Researcher: The target is a DUF4168 domain-containing protein from Acetobacteraceae.

Target sequence: MENDMASFQTGNSGDAQPGSRPDNDMVSRVGVAAGKIALIQQEFTIQAQAETESDAREALAARARADAERAIDEQGISIQDYNAVLTAAETDKDLEQRLLEAAREVI

Starting nanobody, numbered sequentially: QVQLVESGGGLVQAGGSLRLSCAASGIIRSINYTGWYRQAPGKERELVAGIDSRNGRTYYADSVKGRFTISRDNAKNTVYLQMNSLKPEDTAVYYCAARNILKGPEQYWGQGTQVTVSS

The predicted pose of the binder on its target:
């Protein structure tokens, strides 16, 4: 079963990538949100596997998406900025490592 | 960035046992969850068992509870699936998958290993 949250954190949002690297504060905020979202997605995966009804599975996905958006909002960053930083990390290994370090403090 | 290699599949008689291994390499610190999935011909891929890399919590599908055990060897970066009391309906290609902290729902997948249980 595919995770219904796939479009939230993937796709071409990187088209809005900033002209400079995110500062340490932004990296920390994005990393913390990513860690919380990883936990949300893990729980969704487990719950969705046990659910056979289409409507109930969609409700679980909708709740997981809302929880993920709240995790980003709680860090004081926009979803657009969150996605842009993650997209930049796909081609910037140092940025990726800094984000992972911040995310690991949550999980 | 993460490579997964499964091993341990094969042909076994009903009632027998197999141990599957999933060895991870690359940026393995990014992994927060590893699962075993299976797909039989004509069926959808299903999560069979999973393990949380941080706290070791496990999940099992009802169809395998009490027969399968997932475990992790952190020193070897390997997740195992011990499959006991195998049944013909366990016949499938078994895939290891790992979830990246930063990639949301996207998972890294191995190439799969065939398990065939003859009656």
């Amino acid at each position: 079963m595919e995770n219904d949250m796939a479009s939230f954190q993937t796709g071409n949002s990187g088209d809005a990538q900033p002209g400079s690297r995110p500062d340490n504060d932004m990296v920390s905020r994005v990393g913390v949100a990513a860690g919380k979202i990883a936990l949300i997605q893990q729980e969704f995966t487990i719950q969705a596997q046990a659910e056979t009804e289409s409507d109930a599975r969609e409700a679980l996905a909708a709740r997981a998406r809302a929880d993920a958006e709240r995790a980003i909002d709680e860090q004081g960053i926009s979803i657009q900025d969150y996605n842009a930083v993650l997209t930049a990390a796909e081609t910037d290994k140092d940025l990726e490592q800094r984000l992972l370090e911040a995310a690991r403090e949550v999980i | 960035q993460v490579q997964l290699v499964e091993s341990g599949g094969g042909l076994v008689q009903a009632g027998g046992s197999l141990r599957l291994s999933c060895a991870a390499s690359g940026i393995i610190r990014s992994i927060n969850y590893t699962g075993w999935y299976r797909q039989a011909p004509g069926k959808e891929r299903e999560l069979v068992a999973g393990i949380d890399s941080r706290n070791g919590r496990t999940y099992y599908a009802d169809s395998v509870k009490g027969r399968f055990t997932i475990s992790r060897d952190n020193a070897k970066n390997t997740v195992y699936l011990q499959m006991n009391s195998l049944k013909p309906e366990d016949t499938a290609v078994y895939y290891c998958a790992a979830r990246n902290i930063l990639k949301g729902p996207e998972q890294y997948w191995g190439q799969g290993t065939q398990v065939t249980v003859s009656s």

Modeller: All structures and outcomes here come from computational prediction, and none has been confirmed by experiment.

Researcher: The first mutant combines Y33F in CDR1, R54V in CDR2 and R99Q in CDR3. What do the old residues touch?

Modeller: That is unknown, as the start has no reliable pose. The mutant ranks far better and becomes the running best. Phe33 rests on target Gln42 and Ile46, Val54 meets target Ile107, and Gln99 hydrogen-bonds to the backbone of target Ala38. Shedding two long, charged side chains may suit this largely uncharged patch, but the three mutations share the credit.

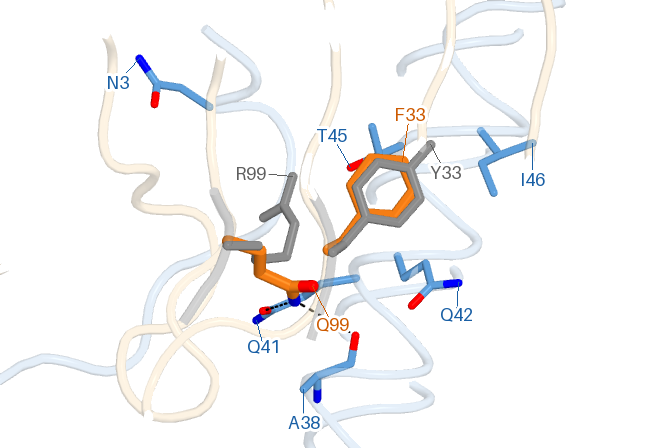
R99Q and Y33F near target Ala38, Gln42 and Ile46, with old side chains gray, new ones orange and target residues blue. Each close-up shows one of several predicted models, with close polar atoms joined by dashes; the text follows the consensus of the predictions, so the two can differ.

Researcher: What about S30A, V54I and L102G?

Modeller: Binder Ser30 lies against target Leu100, Val54 against target Ile107, and Leu102, in CDR3, against target Leu99 and Leu100. The predicted loss is large, and no dependable pose remains. Glycine removes a hydrophobic side chain and loosens the loop, making it a plausible cause, though it is not tested alone.

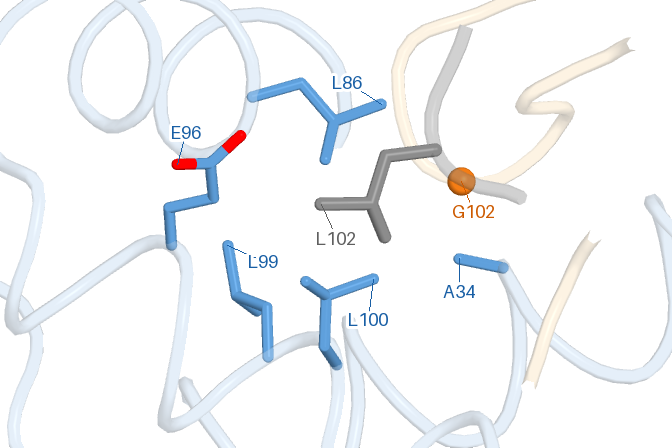
L102G overlaid on the earlier pose, near target Leu99 and Leu100.

Researcher: How do V54T and R57S fare in CDR2?

Modeller: Val54 has its contact with target Ile107, while Arg57 only grazes target Gln42 and Glu43. The pair is predicted to be very harmful, leaving the placement uncertain. Threonine puts a hydroxyl at a nonpolar contact, and serine gives up a positive charge near a glutamate; either could matter.

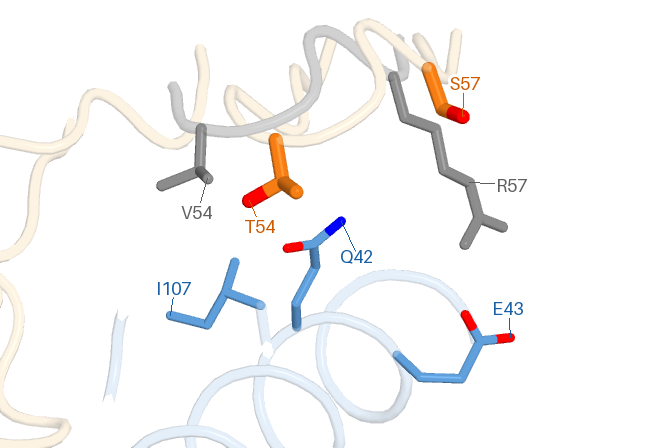
V54T and R57S overlaid on the earlier pose, near target Gln42, Glu43 and Ile107.

Researcher: And I28Y alone, in CDR1?

Modeller: Ile28 has no consistent contact with the target. The mutant underperforms badly in silico and has no convincing pose. Contacts do not explain this, though isoleucine may help shape its own loop.

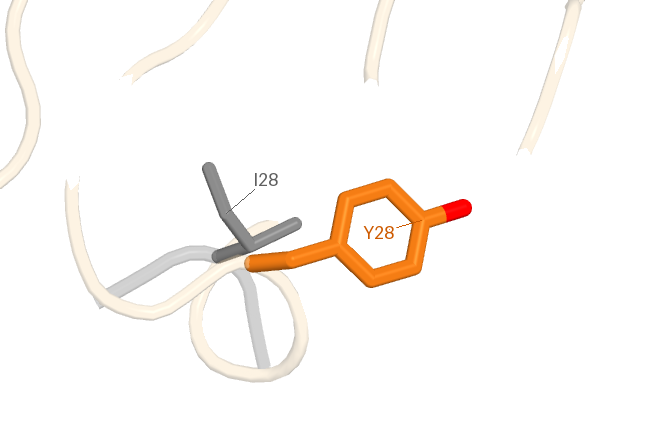
I28Y overlaid on the earlier pose, with no target residue close enough to draw.

Researcher: What happens with R29Y and I101L?

Modeller: Arg29, in CDR1, lies along target Arg104 and hydrogen-bonds to it through its own backbone. Ile101, in CDR3, nestles against target Leu100 and Ile107. The mutant is far inferior by the score, with no trustworthy pose. Tyrosine may fit poorly where arginine can bend, or leucine's different branching may spoil the packing.

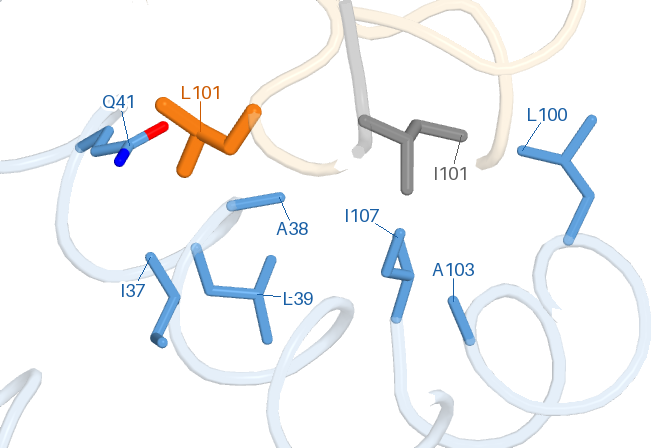
I101L overlaid on the earlier pose, near target Leu100 and Ile107.

Researcher: Suppose I101L comes with L102F and P105R, all in CDR3.

Modeller: Binder Ile101 and Leu102 together cover target Leu99, Leu100 and Ile107, and Pro105 brushes target Gln41. This ranks far worse, and the binding mode becomes unclear. Both hydrophobic residues stay hydrophobic, so their shape may matter, although losing proline's rigidity could also be responsible.

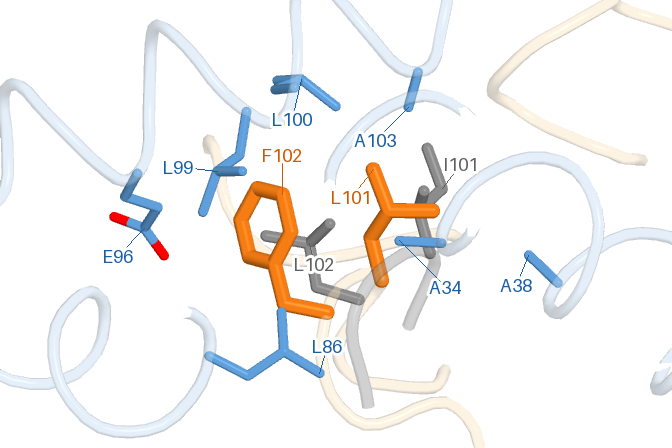
L102F and I101L near target Leu86, Leu99 and Leu100.

Researcher: What do I27V and R29G do to CDR1?

Modeller: Ile27 just reaches target Glu96, and Arg29 leans on target Arg104. A large loss is predicted. Both new residues skim target Leu100, and Gly29 retains only a faint contact with target Arg104, without the hydrogen bond. Binder Asn32 leaves target Ile107, and framework Leu47 loses its backbone bond to target Gln49. A more flexible loop may unsettle the wider interface.

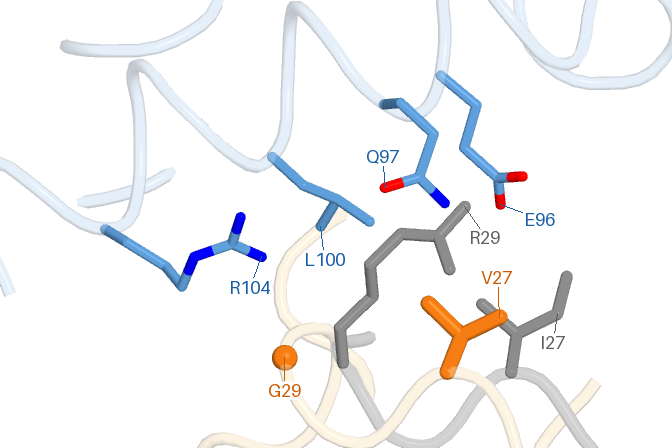
R29G and I27V near target Glu96, Leu100 and Arg104.

Researcher: How about D52T, in CDR2?

Modeller: Asp52 makes only slight contact with target Gln42. The mutation is predicted to be harmless, ranking about level, and is not kept. Thr52 sits more firmly against that glutamine. Binder Asn32 trades target Ile107 for a hydrogen bond to the backbone of target Ala38, and binder Gln99 moves its bond from there to target Thr45. These exchanges may simply cancel.

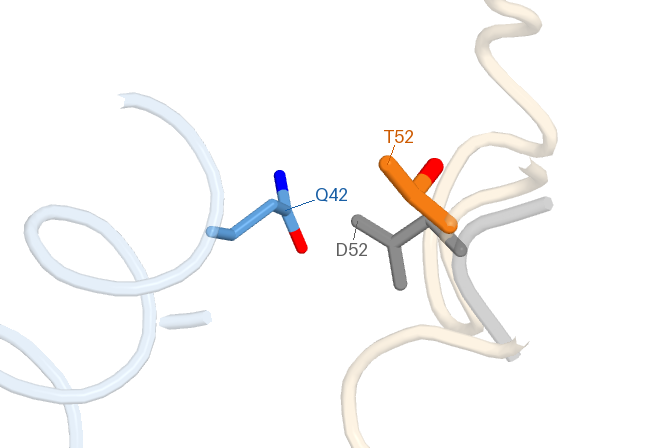
D52T beside target Gln42.

Researcher: Now take I27L, R29Q and S30V together.

Modeller: The old CDR1 residues meet target Glu96, faintly, then Arg104 and Leu100, respectively. The mutant ranks much worse. Leu27 has no lasting contact, Gln29 hydrogen-bonds to target Gln97 instead, and Val30 stays on target Leu100. The pose shifts, and binder Asn32 and Phe33 both lose target Gln42. The new bond apparently cannot make up for that displacement.

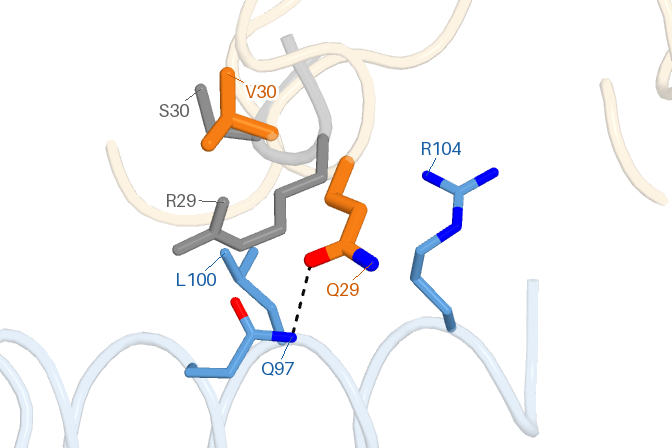
R29Q and S30V near target Gln97, Leu100 and Arg104.

Researcher: What is the outcome for N32Q with L102T?

Modeller: Asn32, in CDR1, hydrogen-bonds to target Gln42 and touches target Ile107; Leu102 sits on target Leu99 and Leu100. The combination is predicted to be strongly harmful, and no credible pose emerges. Threonine is probably too short and polar for the leucine patch, but the longer amide at binder position 32 may contribute.

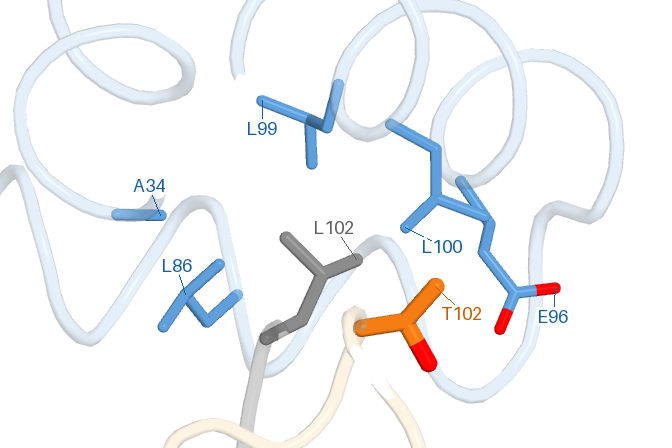
L102T overlaid on the earlier pose, near target Leu99 and Leu100.

Researcher: And I27V, R29H and F33L?

Modeller: Ile27 grazes target Glu96, Arg29 engages target Arg104, and Phe33 covers target Gln42 and Ile46. This mutant is much inferior by the score. Val27 loses touch, His29 turns to target Gln97 and Leu100, and Leu33 scarcely reaches target Gln42. Binder Thr34, Leu47 and Ile51 pick up contacts with target Gln42 or Ile46, but Leu47's bond to target Gln49 and Asn32's contact with target Ile107 disappear. The additions probably cannot replace the aromatic ring and the arginine.

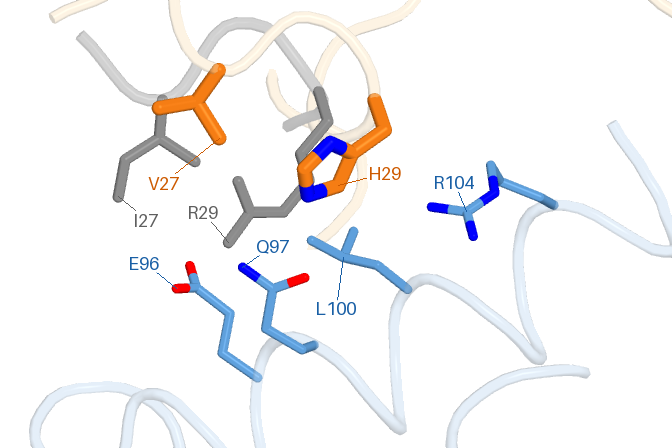
R29H and I27V near target Gln97, Leu100 and Arg104.

Researcher: What does N32Y do by itself?

Modeller: Asn32 spans target Gln42 and Ile107. Replacing it brings a large predicted loss. Tyr32 hydrogen-bonds to target Gln41 and the backbone of target Ala38, binder Gln99 switches from that backbone to target Thr45, and binder Ile101 gains target Ala34. These contacts offer no clear explanation; the ring may be too bulky for the site.

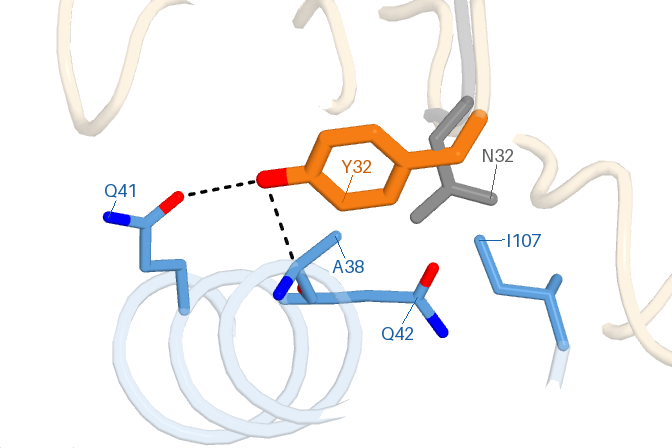
N32Y near target Ala38, Gln41 and Gln42.

Researcher: And if N32Y is paired with R57P?

Modeller: Besides Asn32, this replaces the arginine that skims target Gln42 and Glu43. It underperforms the running best in silico, though less severely than N32Y alone. Tyr32 now bonds to target Gln42 and lies among target Ala38, Leu39 and Ile107. Pro57 has no stable contact, while binder Thr58 gains a bond to target Gln42. Proline may reshape CDR2 enough to partly accommodate the ring.

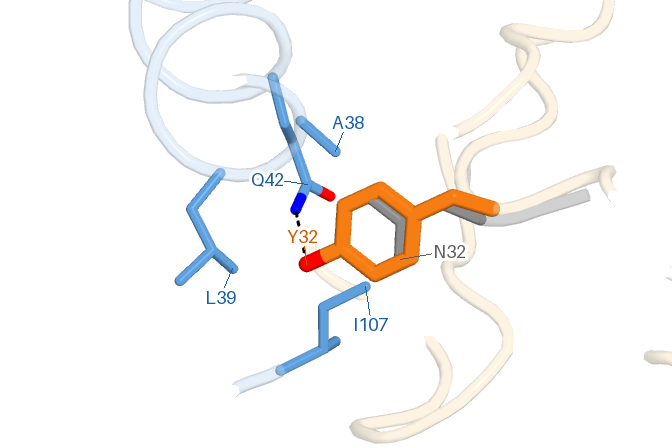
N32Y near target Ala38, Leu39, Gln42 and Ile107.

Researcher: How does R29T with V54I compare?

Modeller: Arg29 and Val54 contact target Arg104 and Ile107, respectively, near the end of that chain. The mutant ranks far worse and lacks a reliable pose. Threonine may be too short to replace arginine's packing, or isoleucine may crowd its site. Each position has changed only alongside others, so the cause stays open.

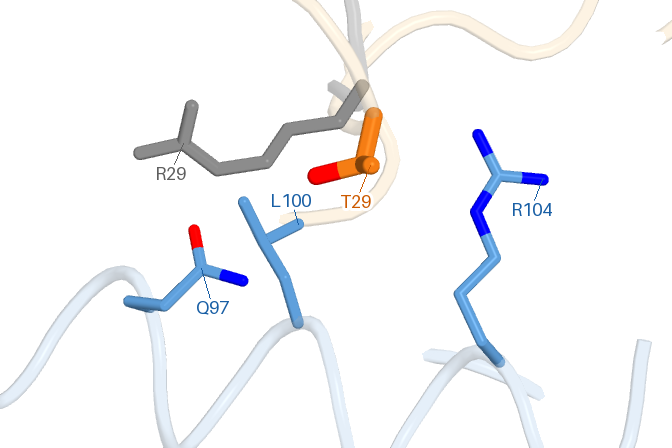
R29T near target Gln97, Leu100 and Arg104.

Researcher: What about D52E with G104P, in CDR3?

Modeller: Asp52 lightly touches target Gln42, and Gly104 lightly touches target Gln41. The pair is predicted to be helpful and becomes the running best. Glu52 reaches target Gln42 with a hydrogen bond, and Pro104 rests on target Ile37 and Gln41. Binder Gln99 gains target Gln41 and binder Lys103 gains target Glu90, while Asn32 releases target Ile107. Proline may stiffen the loop while adding nonpolar surface, but the new bond could matter as much.

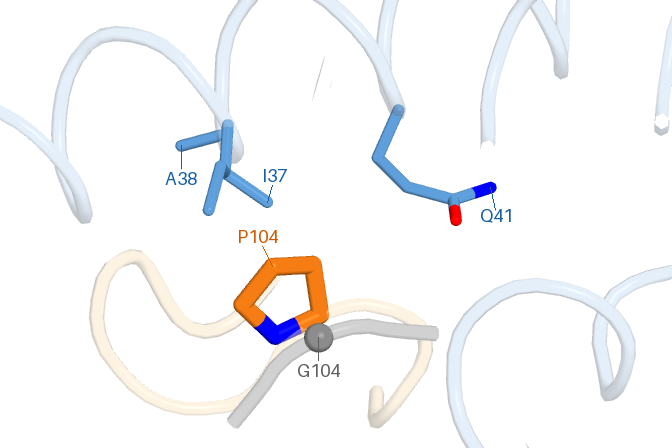
G104P near target Ile37, Ala38 and Gln41.

Researcher: On that design, what does V54A do?

Modeller: Val54 still sits against target Ile107. The score is essentially unchanged, and valine stays. Ala54 keeps the contact, suggesting that a small nonpolar side chain is enough here.

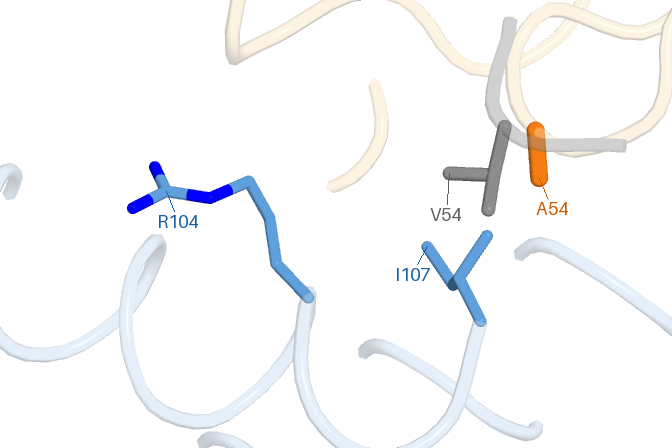
V54A near target Arg104 and Ile107.

Researcher: And E52N?

Modeller: Glu52 both presses against and hydrogen-bonds to target Gln42. The mutant outperforms the running best in silico and replaces it. Asn52 keeps the bond with a shorter, neutral side chain. Binder Val54 gains target Arg104, and binder Asn55 bonds to the backbone of target Ile107. Binder Gln99 exchanges target Ala38 and Gln41 for a bond to Thr45, and Asn32 loses its bond to target Gln42. The compact amide may let CDR2 settle closer to the target's chain end.

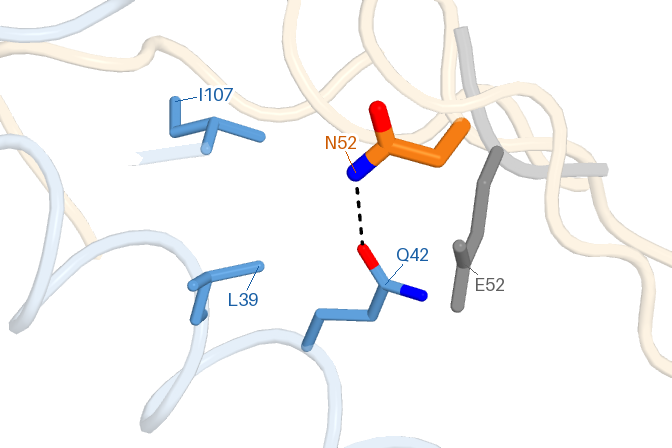
E52N near target Leu39, Gln42 and Ile107.

Researcher: Which design is best overall?

Modeller: That one, carrying Y33F, D52N, R54V, R99Q and G104P. It ranks far better than the start, with a confidently predicted interface.

Final sequence: QVQLVESGGGLVQAGGSLRLSCAASGIIRSINFTGWYRQAPGKERELVAGINSVNGRTYYADSVKGRFTISRDNAKNTVYLQMNSLKPEDTAVYYCAAQNILKPPEQYWGQGTQVTVSS

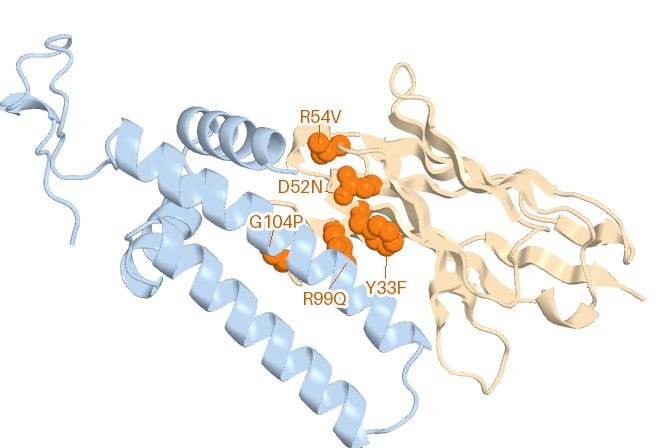
The final complex, with the target pale blue, the binder pale orange and side chains that differ from the start as orange spheres.

Researcher: So what does this target want from a binder?

Modeller: The predictions favor nonpolar coverage of its helices, supported by neutral hydrogen-bonding groups. Binder Ile101 and Leu102 cover target Leu86, Leu99, Leu100 and Ile107, with Ser30 also on target Leu100. Phe33, framework Leu47 and Tyr59 gather around target Ile46. Proline suits binder position 104, against target Ile37, Ala38 and Gln41, and valine or alanine suits position 54.

Amides are favored at binder positions 32, 52, 55 and 99, bonding respectively to the target's Ala38 backbone, Gln42, Ile107 backbone and Thr45. Binder Lys103 forms a salt bridge with target Glu90. Arg29 appears worth keeping beside target Arg104 despite their like charges.

The predictions argue against tyrosine at binder positions 28 and 32. They also discourage replacing Arg29, Phe33, Ile101 or Leu102, or putting isoleucine or threonine at position 54, although that evidence comes only from combined mutations.